Fitting a minibinder to a phage tail assembly protein

The surface this binder covers is mostly helical, a patch of isoleucines, methionines, valine and small residues with charged side chains around its rim. It belongs to a phage tail assembly protein from Burkholderiales, and the sequence shown may be just one domain.

The target sequence is MEPITHTLKHPVELKNKDGDVIETITELQLKRFKGADIRAIGNAKSKGEGEMMAVMISRSAGIPPSTFDQLDGEDVTEVGVLVAGFIGGALQIGVT

The starting minibinder, 64 residues long, is MARSFSREEMRRILRRMERYFEEIERRAERARRDDGGDEDEIEELEILKDALKIVMSALERALR

A model of the two together, with the target as the first chain:
């Protein structure tokens, strides 16, 4: 398993209930899918394309939905492309 | 900042994803032809194809 590190163009600040920044996420570690992740992606299909994208990225990045919801759209697009690349790799297709 | 990928790069990525899509279709077709083919594998391949299509559709819209 070879995770990909993606540096966010728009870091995400995680805050506590008082508004204090407790963590700043500057990069995501994107991992290949296990069978449970694929099932979760399939289960999201009935909720629409947006939910499928959210589940696909959240499972790969190991982040909760609340963190995904804070990602900038530019980063979502870039991460989506990278994670879709894992589909080719997971099927043992050459990637370039 | 408008886009992180140039239009040319988006076209290259889309072509690579089309290759992935075609390979998934070939694998699913082979799995269906096998006597006693693995239904779980076929379902997983279809899910991966749907996920890939979402990213491909987004790239196609961005290119138009």
């Amino acid at each position: 398993m070879e995770p990909i590190t993606h540096t966010l163009k728009h870091p995400v600040e995680l805050k506590n209930k008082d508004g204090d920044v407790i963590e700043t996420i500057t990069e995501l570690q994107l991992k290949r899918f296990k069978g449970a992740d694929i099932r979760a992606i399939g289960n999201a299909k009935s909720k629409g394309e947006g939910e499928m994208m959210a589940v696909m990225i959240s499972r790969s990045a190991g982040i909760p939905p609340s963190t995904f919801d804070q990602l900038d759209g530019e980063d979502v697009t870039e991460v989506g492309v990278l994670v879709a690349g894992f589909i080719g790799g997971a099927l043992q297709i050459g990637v370039t | 900042m408008a886009r992180s990928f140039s239009r040319e790069e988006m076209r290259r990525i889309l072509r690579r994803m089309e290759r992935y899509f075609e390979e998934i279709e070939r694998r699913a077709e082979r799995a269906r032809r096998d006597d006693g083919g693995d239904e779980d594998e076929i379902e997983e391949l279809e899910i991966l194809k749907d996920a890939l299509k979402i990213v491909m559709s987004a790239l196609e819209r961005a290119l138009r």

All structures here are computer models, and every effect on binding is predicted from them rather than measured.

Two binder helices lie against the patch. From the first, Ile13 and Met17 reach target Val81. Along the second, Ile47 and Leu48 meet target Ile38, Asp50 forms a salt bridge with target Lys45, and Ile54 rests on target Met52 and Met53. The binder's N-terminal loop touches target Glu74 and Glu78. Each step mutates the running best, which at first is this starting design.

In which direction does E23D push predicted binding? Nowhere; it stays about put. Binder Glu23, in the first helix, lies against target Ile93, and the shorter aspartate holds no lasting contact, while binder Leu52 picks up target Ala84. The touch on Ile93 seems to be worth little, and the starting design stays.

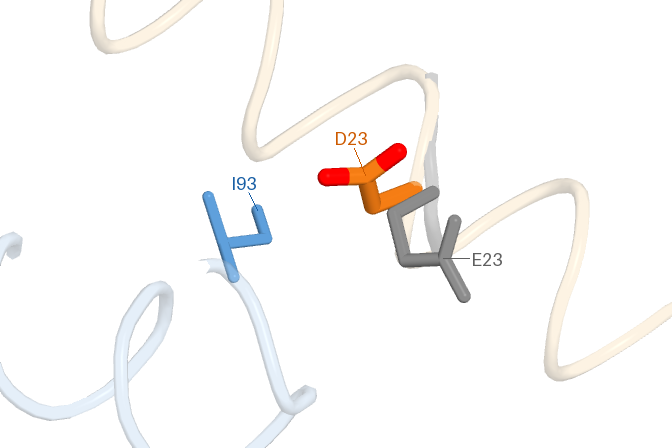
E23D beside target Ile93, with the old side chain gray, the new one orange and the target blue. Here and below, any dashes link polar atoms that lie close in one sampled model; the discussion ignores those that don't recur across predictions.

Would Y20F, E44K, L52A and I54M together be a step backward? Yes, predicted binding worsens, and they are dropped. Beforehand, binder Tyr20 covers target Gly88, Ile93 and Val95, binder Glu44 and Leu52 meet target Ile38 and Ile87 respectively, and binder Ile54 sits on target Glu49, Met52 and Met53. The mutant cannot be placed reliably, so its contacts are unknown. Trimming leucine to alanine may leave a gap, but no one mutation can be blamed.

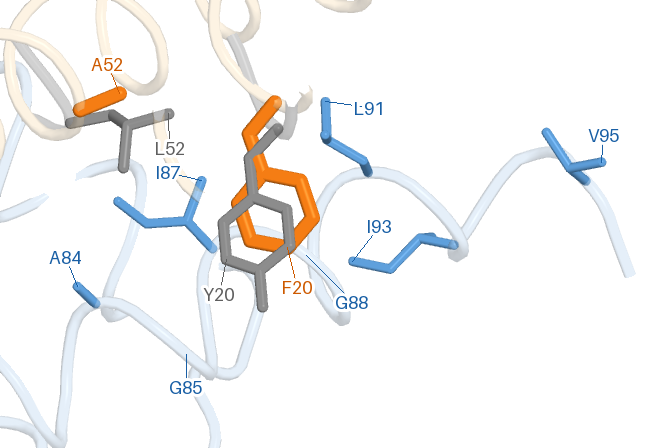
Y20F and L52A near target Ile87, Gly88, Ile93 and Val95.

R27W, I47T, L48I and L52F: keep or toss? Toss; modelled binding is far worse. Binder Arg27 starts out hydrogen-bonded to the backbone of target Leu91, while binder Ile47, Leu48 and Leu52 between them cover target Ile38, Ile41, Gly42 and Ile87. The mutations reshape much of this nonpolar face at once, and no trustworthy arrangement emerges to show which does the harm.

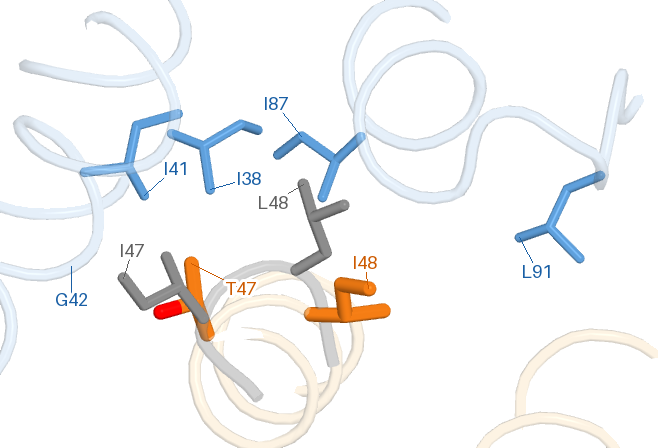
I47T and L48I among target Ile38, Ile41, Gly42 and Ile87.

Which way does I54V move predicted binding? Upward, and it enters the running best. Valine is one carbon smaller than isoleucine yet touches the same target residues, Glu49, Met52 and Met53. Nearby, binder Leu52 gains target Ala84, binder Val55 gains target Met53, and binder Arg61 forms a salt bridge with target Glu49. The smaller side chain plausibly lets the second helix settle closer.

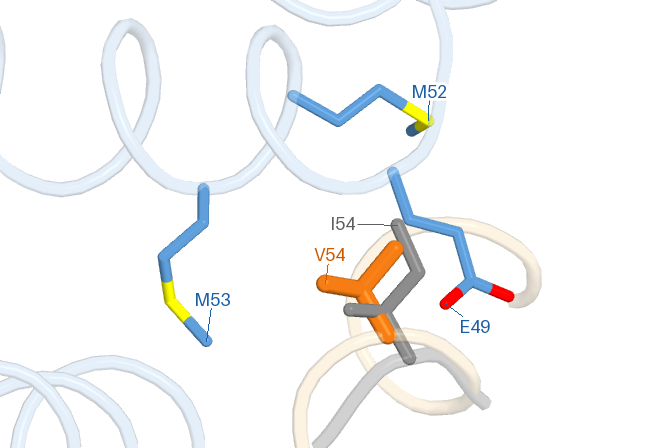
I54V against target Glu49, Met52 and Met53.

Would L48I alone set the binder back? Yes, predicted binding falls sharply, so leucine stays. Binder Leu48 spans target Ile38 and Ile87, whereas the isoleucine version finds no dependable fit. The two side chains have the same atoms, but isoleucine branches right beside the backbone, which may crowd this spot on the helix.

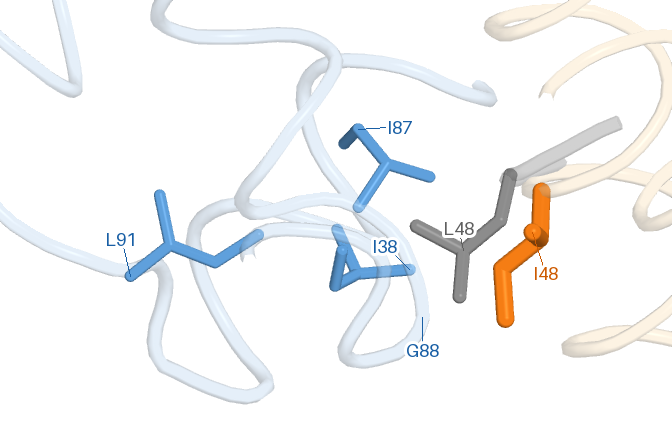
L48I near target Ile38, Ile87, Gly88 and Leu91.

Are I13Y, Y20D and S57N ones to keep or toss? Keep; computed binding improves, and all three carry forward. Binder Tyr13 retains the contact with target Val81, and binder Asp20 stays on target Gly88 while adding Leu91. Binder Ser57 only grazes target Glu49, but the longer asparagine hydrogen-bonds to it. Binder Val55 also gains target Met56, although binder Ser4 loses its hydrogen bonds to target Glu74 and Glu78. The new bond may help, but the credit belongs to the group.

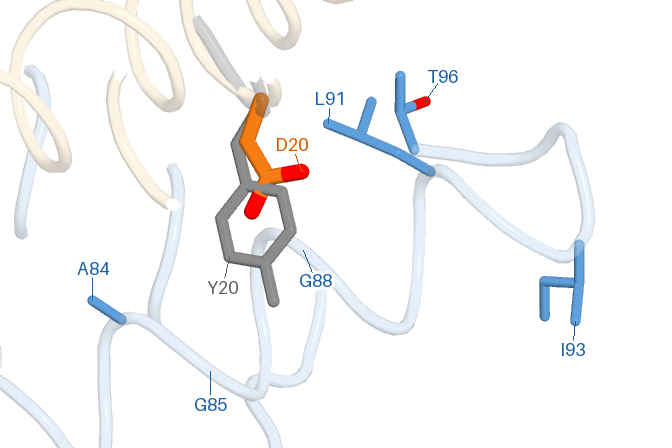
Y20D with target Gly88, Leu91 and Ile93 nearby.

Where does S6Q push binding? Nowhere much, by prediction, and it is left out. Binder Ser6, in the loop, has no stable partner, and glutamine merely brushes target Lys9 and Glu74, while binder Leu48 loses target Ile38. Bringing a polar group near charges seems to achieve little without a steady bond.

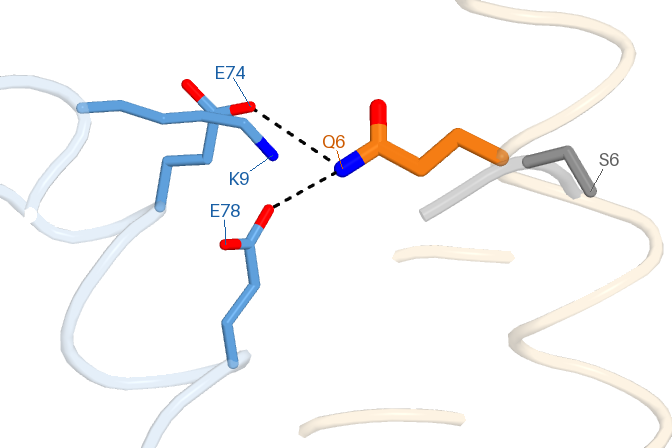
S6Q near target Lys9, Glu74 and Glu78.

Would E44I be a step backward? No, the prediction is more like standing still, and the running best is unchanged. Binder Glu44 by now only skims target Ile38, and isoleucine packs properly against it. Pairing two nonpolar side chains looks attractive, but here the added contact brings no clear benefit.

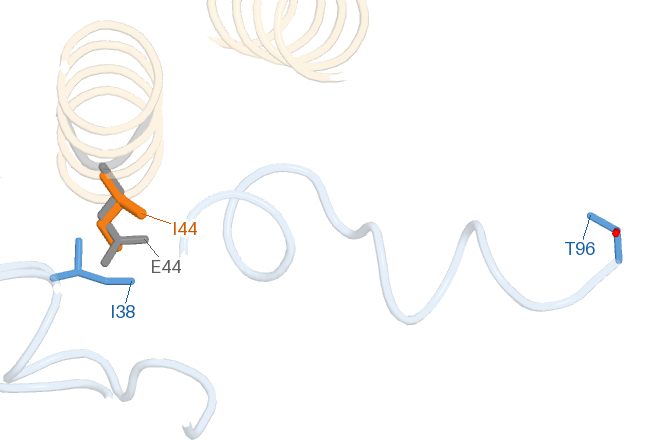
E44I with target Ile38 and Thr96.

M1S, I47T and L48K: keep or toss, binding-wise? Keep; predicted binding improves, giving a new running best. Binder Ser1 grazes target Lys9, where methionine has no steady contact, and binder Thr47 preserves isoleucine's contacts with target Ile38, Ile41 and Gly42. Binder Lys48 gives up target Ile38 but holds Ile87, probably through its unbranched carbon chain. Binder Asp20, Glu23 and Ile24 all leave target Leu91. Since contacts are mostly lost, they do not explain the gain.

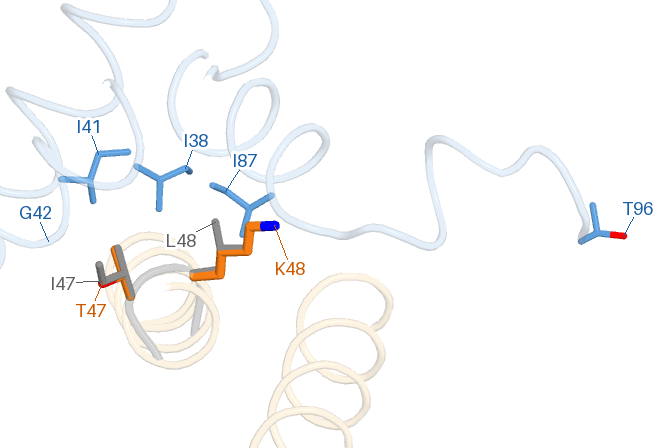
I47T and L48K facing target Ile38, Ile41, Gly42 and Ile87.

In which direction do S4T, V54I and A58H push modelled binding? Steeply downward, and they are discarded. Binder Ser4, again bonded to target Glu74 in the running best, becomes a threonine bonded to target Lys9. Binder Ile54 keeps valine's partners, and binder His58 presses on target Met53, which alanine hardly reaches. Binder Ala51 and Val55 lose target Met56, and binder Phe5 loses its backbone hydrogen bond to target Glu78. Extra bulk may prop the helix away, which would fit the earlier gain from I54V.

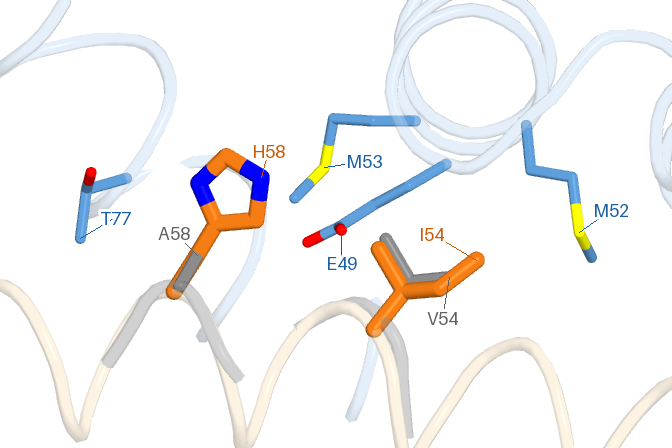
V54I and A58H beside target Glu49, Met52, Met53 and Thr77.

Does V55T take the binder backward? Yes, binding is expected to worsen, and valine stays. Binder Val55 nestles among target Met53, Met56, Gly80, Val81 and Ala84. Threonine keeps only Gly80 and Ala84, and binder Ala51 loses target Met56 too. Threonine has nearly valine's shape, so the likely cost is placing a hydroxyl in nonpolar surroundings.

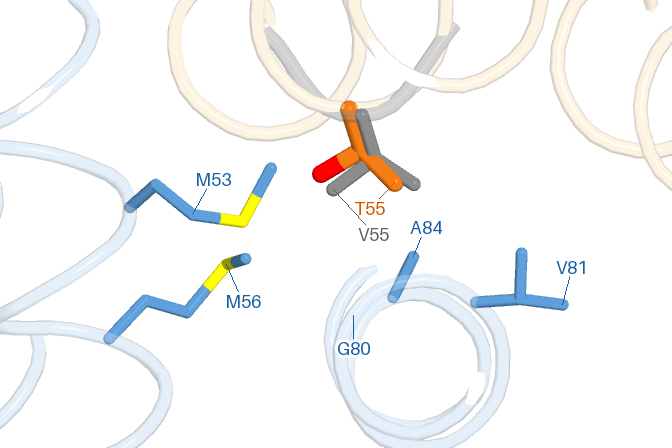
V55T amid target Met53, Met56, Gly80, Val81 and Ala84.

Should A2W, S4N, D50N and A51V be kept or tossed? Tossed; predicted binding is much worse. In the binder's loop, Trp2 reaches target Thr77, and Asn4 loses serine's bond to target Glu74. Neutral Asn50 on the binder cannot keep the salt bridge with target Lys45. Binder Val51 adds target Ile41 and Ile87 to alanine's contact with Met56, but binder Val54 comes off target Met52 and Met53. Both the lost charge pair and a wedging effect of Val51 are plausible causes.

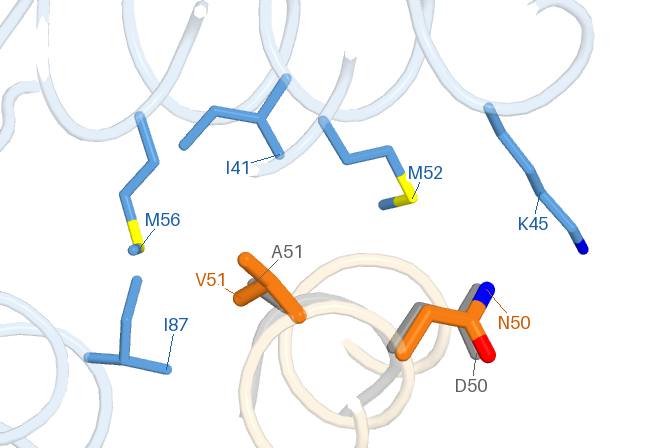
A51V and D50N near target Ile41, Lys45, Met52, Met56 and Ile87.

Which way do R3S, M10Y, E44S and L59I send predicted binding? Upward, and all four join the running best. Binder Ser3 gives up arginine's backbone hydrogen bond to target Lys9. Binder Ser44 skims target Ile38 and binder Ile59 rests on target Val81, much like the residues they replace. Binder Met10 has no steady contact, but tyrosine there lies against target Thr77 and Val81. That new packing is a reasonable explanation, though it is not tested alone.

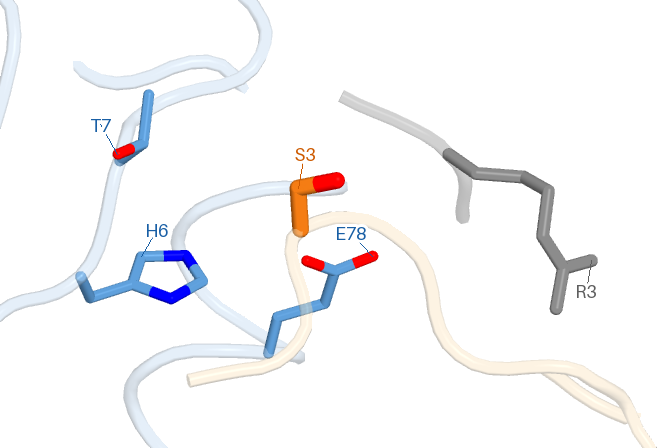
R3S near target His6, Thr7 and Glu78, with the old binder laid onto the new pose.

Would S4D, K48V and L52S be a step backward? Yes, a large one in predicted binding, so none is kept. Binder Ser4 now hydrogen-bonds to target Lys9, which aspartate only brushes. Binder Lys48, currently on target Ile38 and Ile87, becomes a valine on Ile87 and Leu91. Small, polar Ser52 on the binder loses leucine's packing against target Ala84 and Ile87, and binder Met17, Asp20 and Val55 shed contacts too. The missing leucine may matter, as may valine's branch beside the backbone, which recalls L48I.

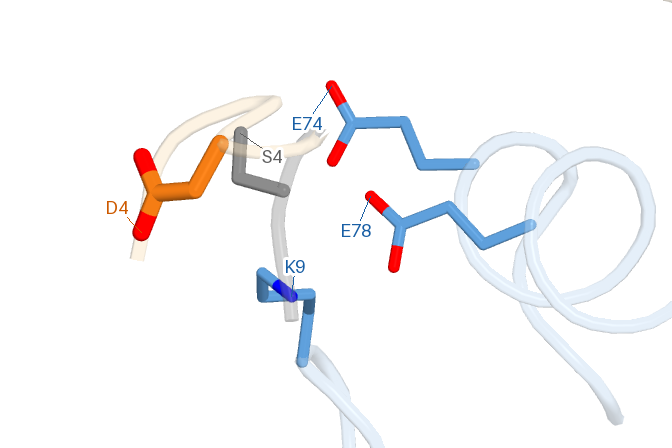
S4D beside target Lys9, Glu74 and Glu78.

S3G, M17T and K48M: keep or toss? Either; computed binding hardly changes, and the running best stands. Binder Gly3 loses a faint touch on target Lys9, binder Thr17 loses methionine's hold on target Val81 and Ala84, and binder Met48 keeps target Ile87 but not Ile38. Binder Val55 leaves target Met53, and binder Arg61 loses its salt bridge. Meanwhile binder Asp20, Ile24 and Arg27 return to target Leu91, perhaps offsetting those losses.

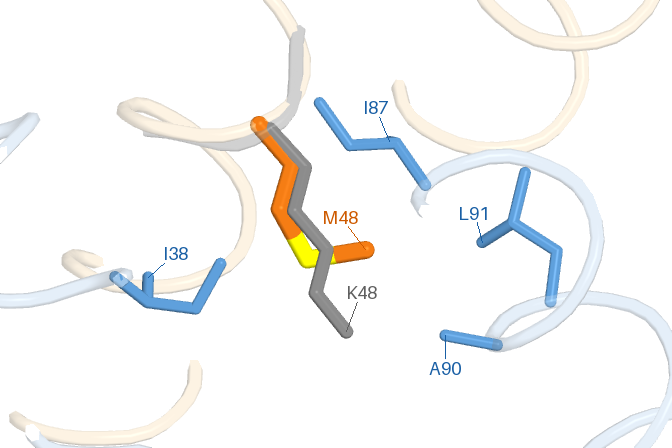
K48M among target Ile38, Ile87, Ala90 and Leu91.

In which direction does S4N alone push predicted binding? Neither, so serine stays. Binder residue 4 trades its hydrogen bond to target Lys9 for a backbone one to target Glu78. The loop appears able to swap partners, which suggests that the earlier set containing S4N suffers mainly from its other mutations.

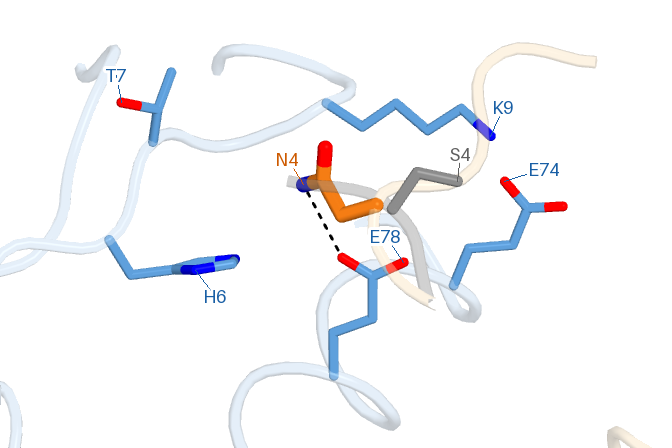
S4N near target Lys9, Glu74 and Glu78.

Would R27L cost the binder ground? No, modelled binding stands about still, and the mutation is not adopted. Binder Arg27 has no lasting target contact in the running best, and neither does leucine, so there is probably little at stake.

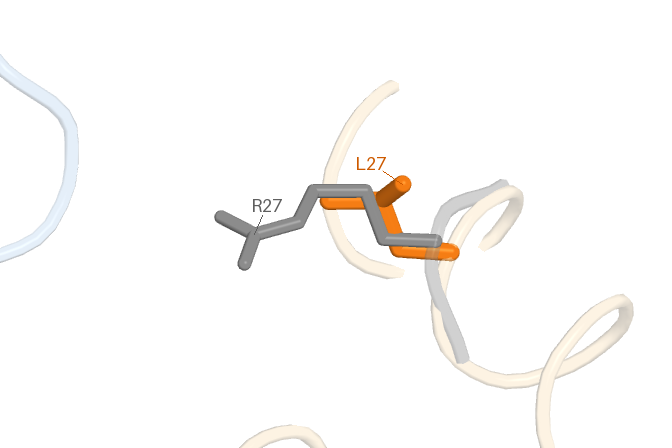
R27L, with no target residue close enough to be drawn.

The best design overall carries M1S, R3S, M10Y, I13Y, Y20D, E44S, I47T, L48K, I54V, S57N and L59I. It is predicted to bind far better than the start, and its interface is modelled with confidence.

Its sequence is SASSFSREEYRRYLRRMERDFEEIERRAERARRDDGGDEDEIESLETKKDALKVVMNAIERALR

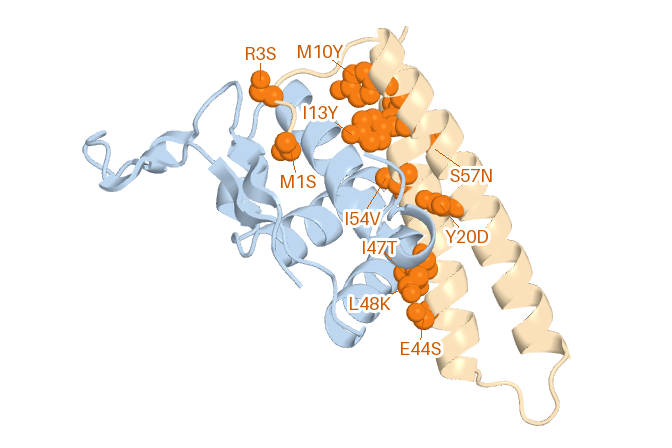
The whole final complex, with the target pale blue, the binder pale orange and side chains that differ from the start as orange spheres.

What does this target want, then? The predictions favor a second helix that sits close, with compact nonpolar side chains at binder positions 51, 54 and 55 against target Met52, Met53 and Met56. The clearest evidence is for valine over isoleucine at 54 and over threonine at 55. They also favor keeping binder Leu52 on target Ala84 and Ile87, though it is only changed in groups, and giving binder position 48 a long side chain such as lysine, leucine or methionine to reach target Ile87.

Around that core, the favored design surrounds target Val81 with binder Phe5, Tyr10, Tyr13, Met17 and Ile59, and sets binder Thr47 against target Ile38 and Ile41. At the rim, binder Asp50 pairs with target Lys45, and binder Asn57 and Arg61 with target Glu49. Single mutations at binder positions 4, 6, 23, 27 and 44 make little predicted difference. The models argue against a polar group at binder position 55, branching beside the backbone at 48 and extra bulk at 54. Less certainly, they argue against enlarging 51 or 58 and against removing the charge at 50.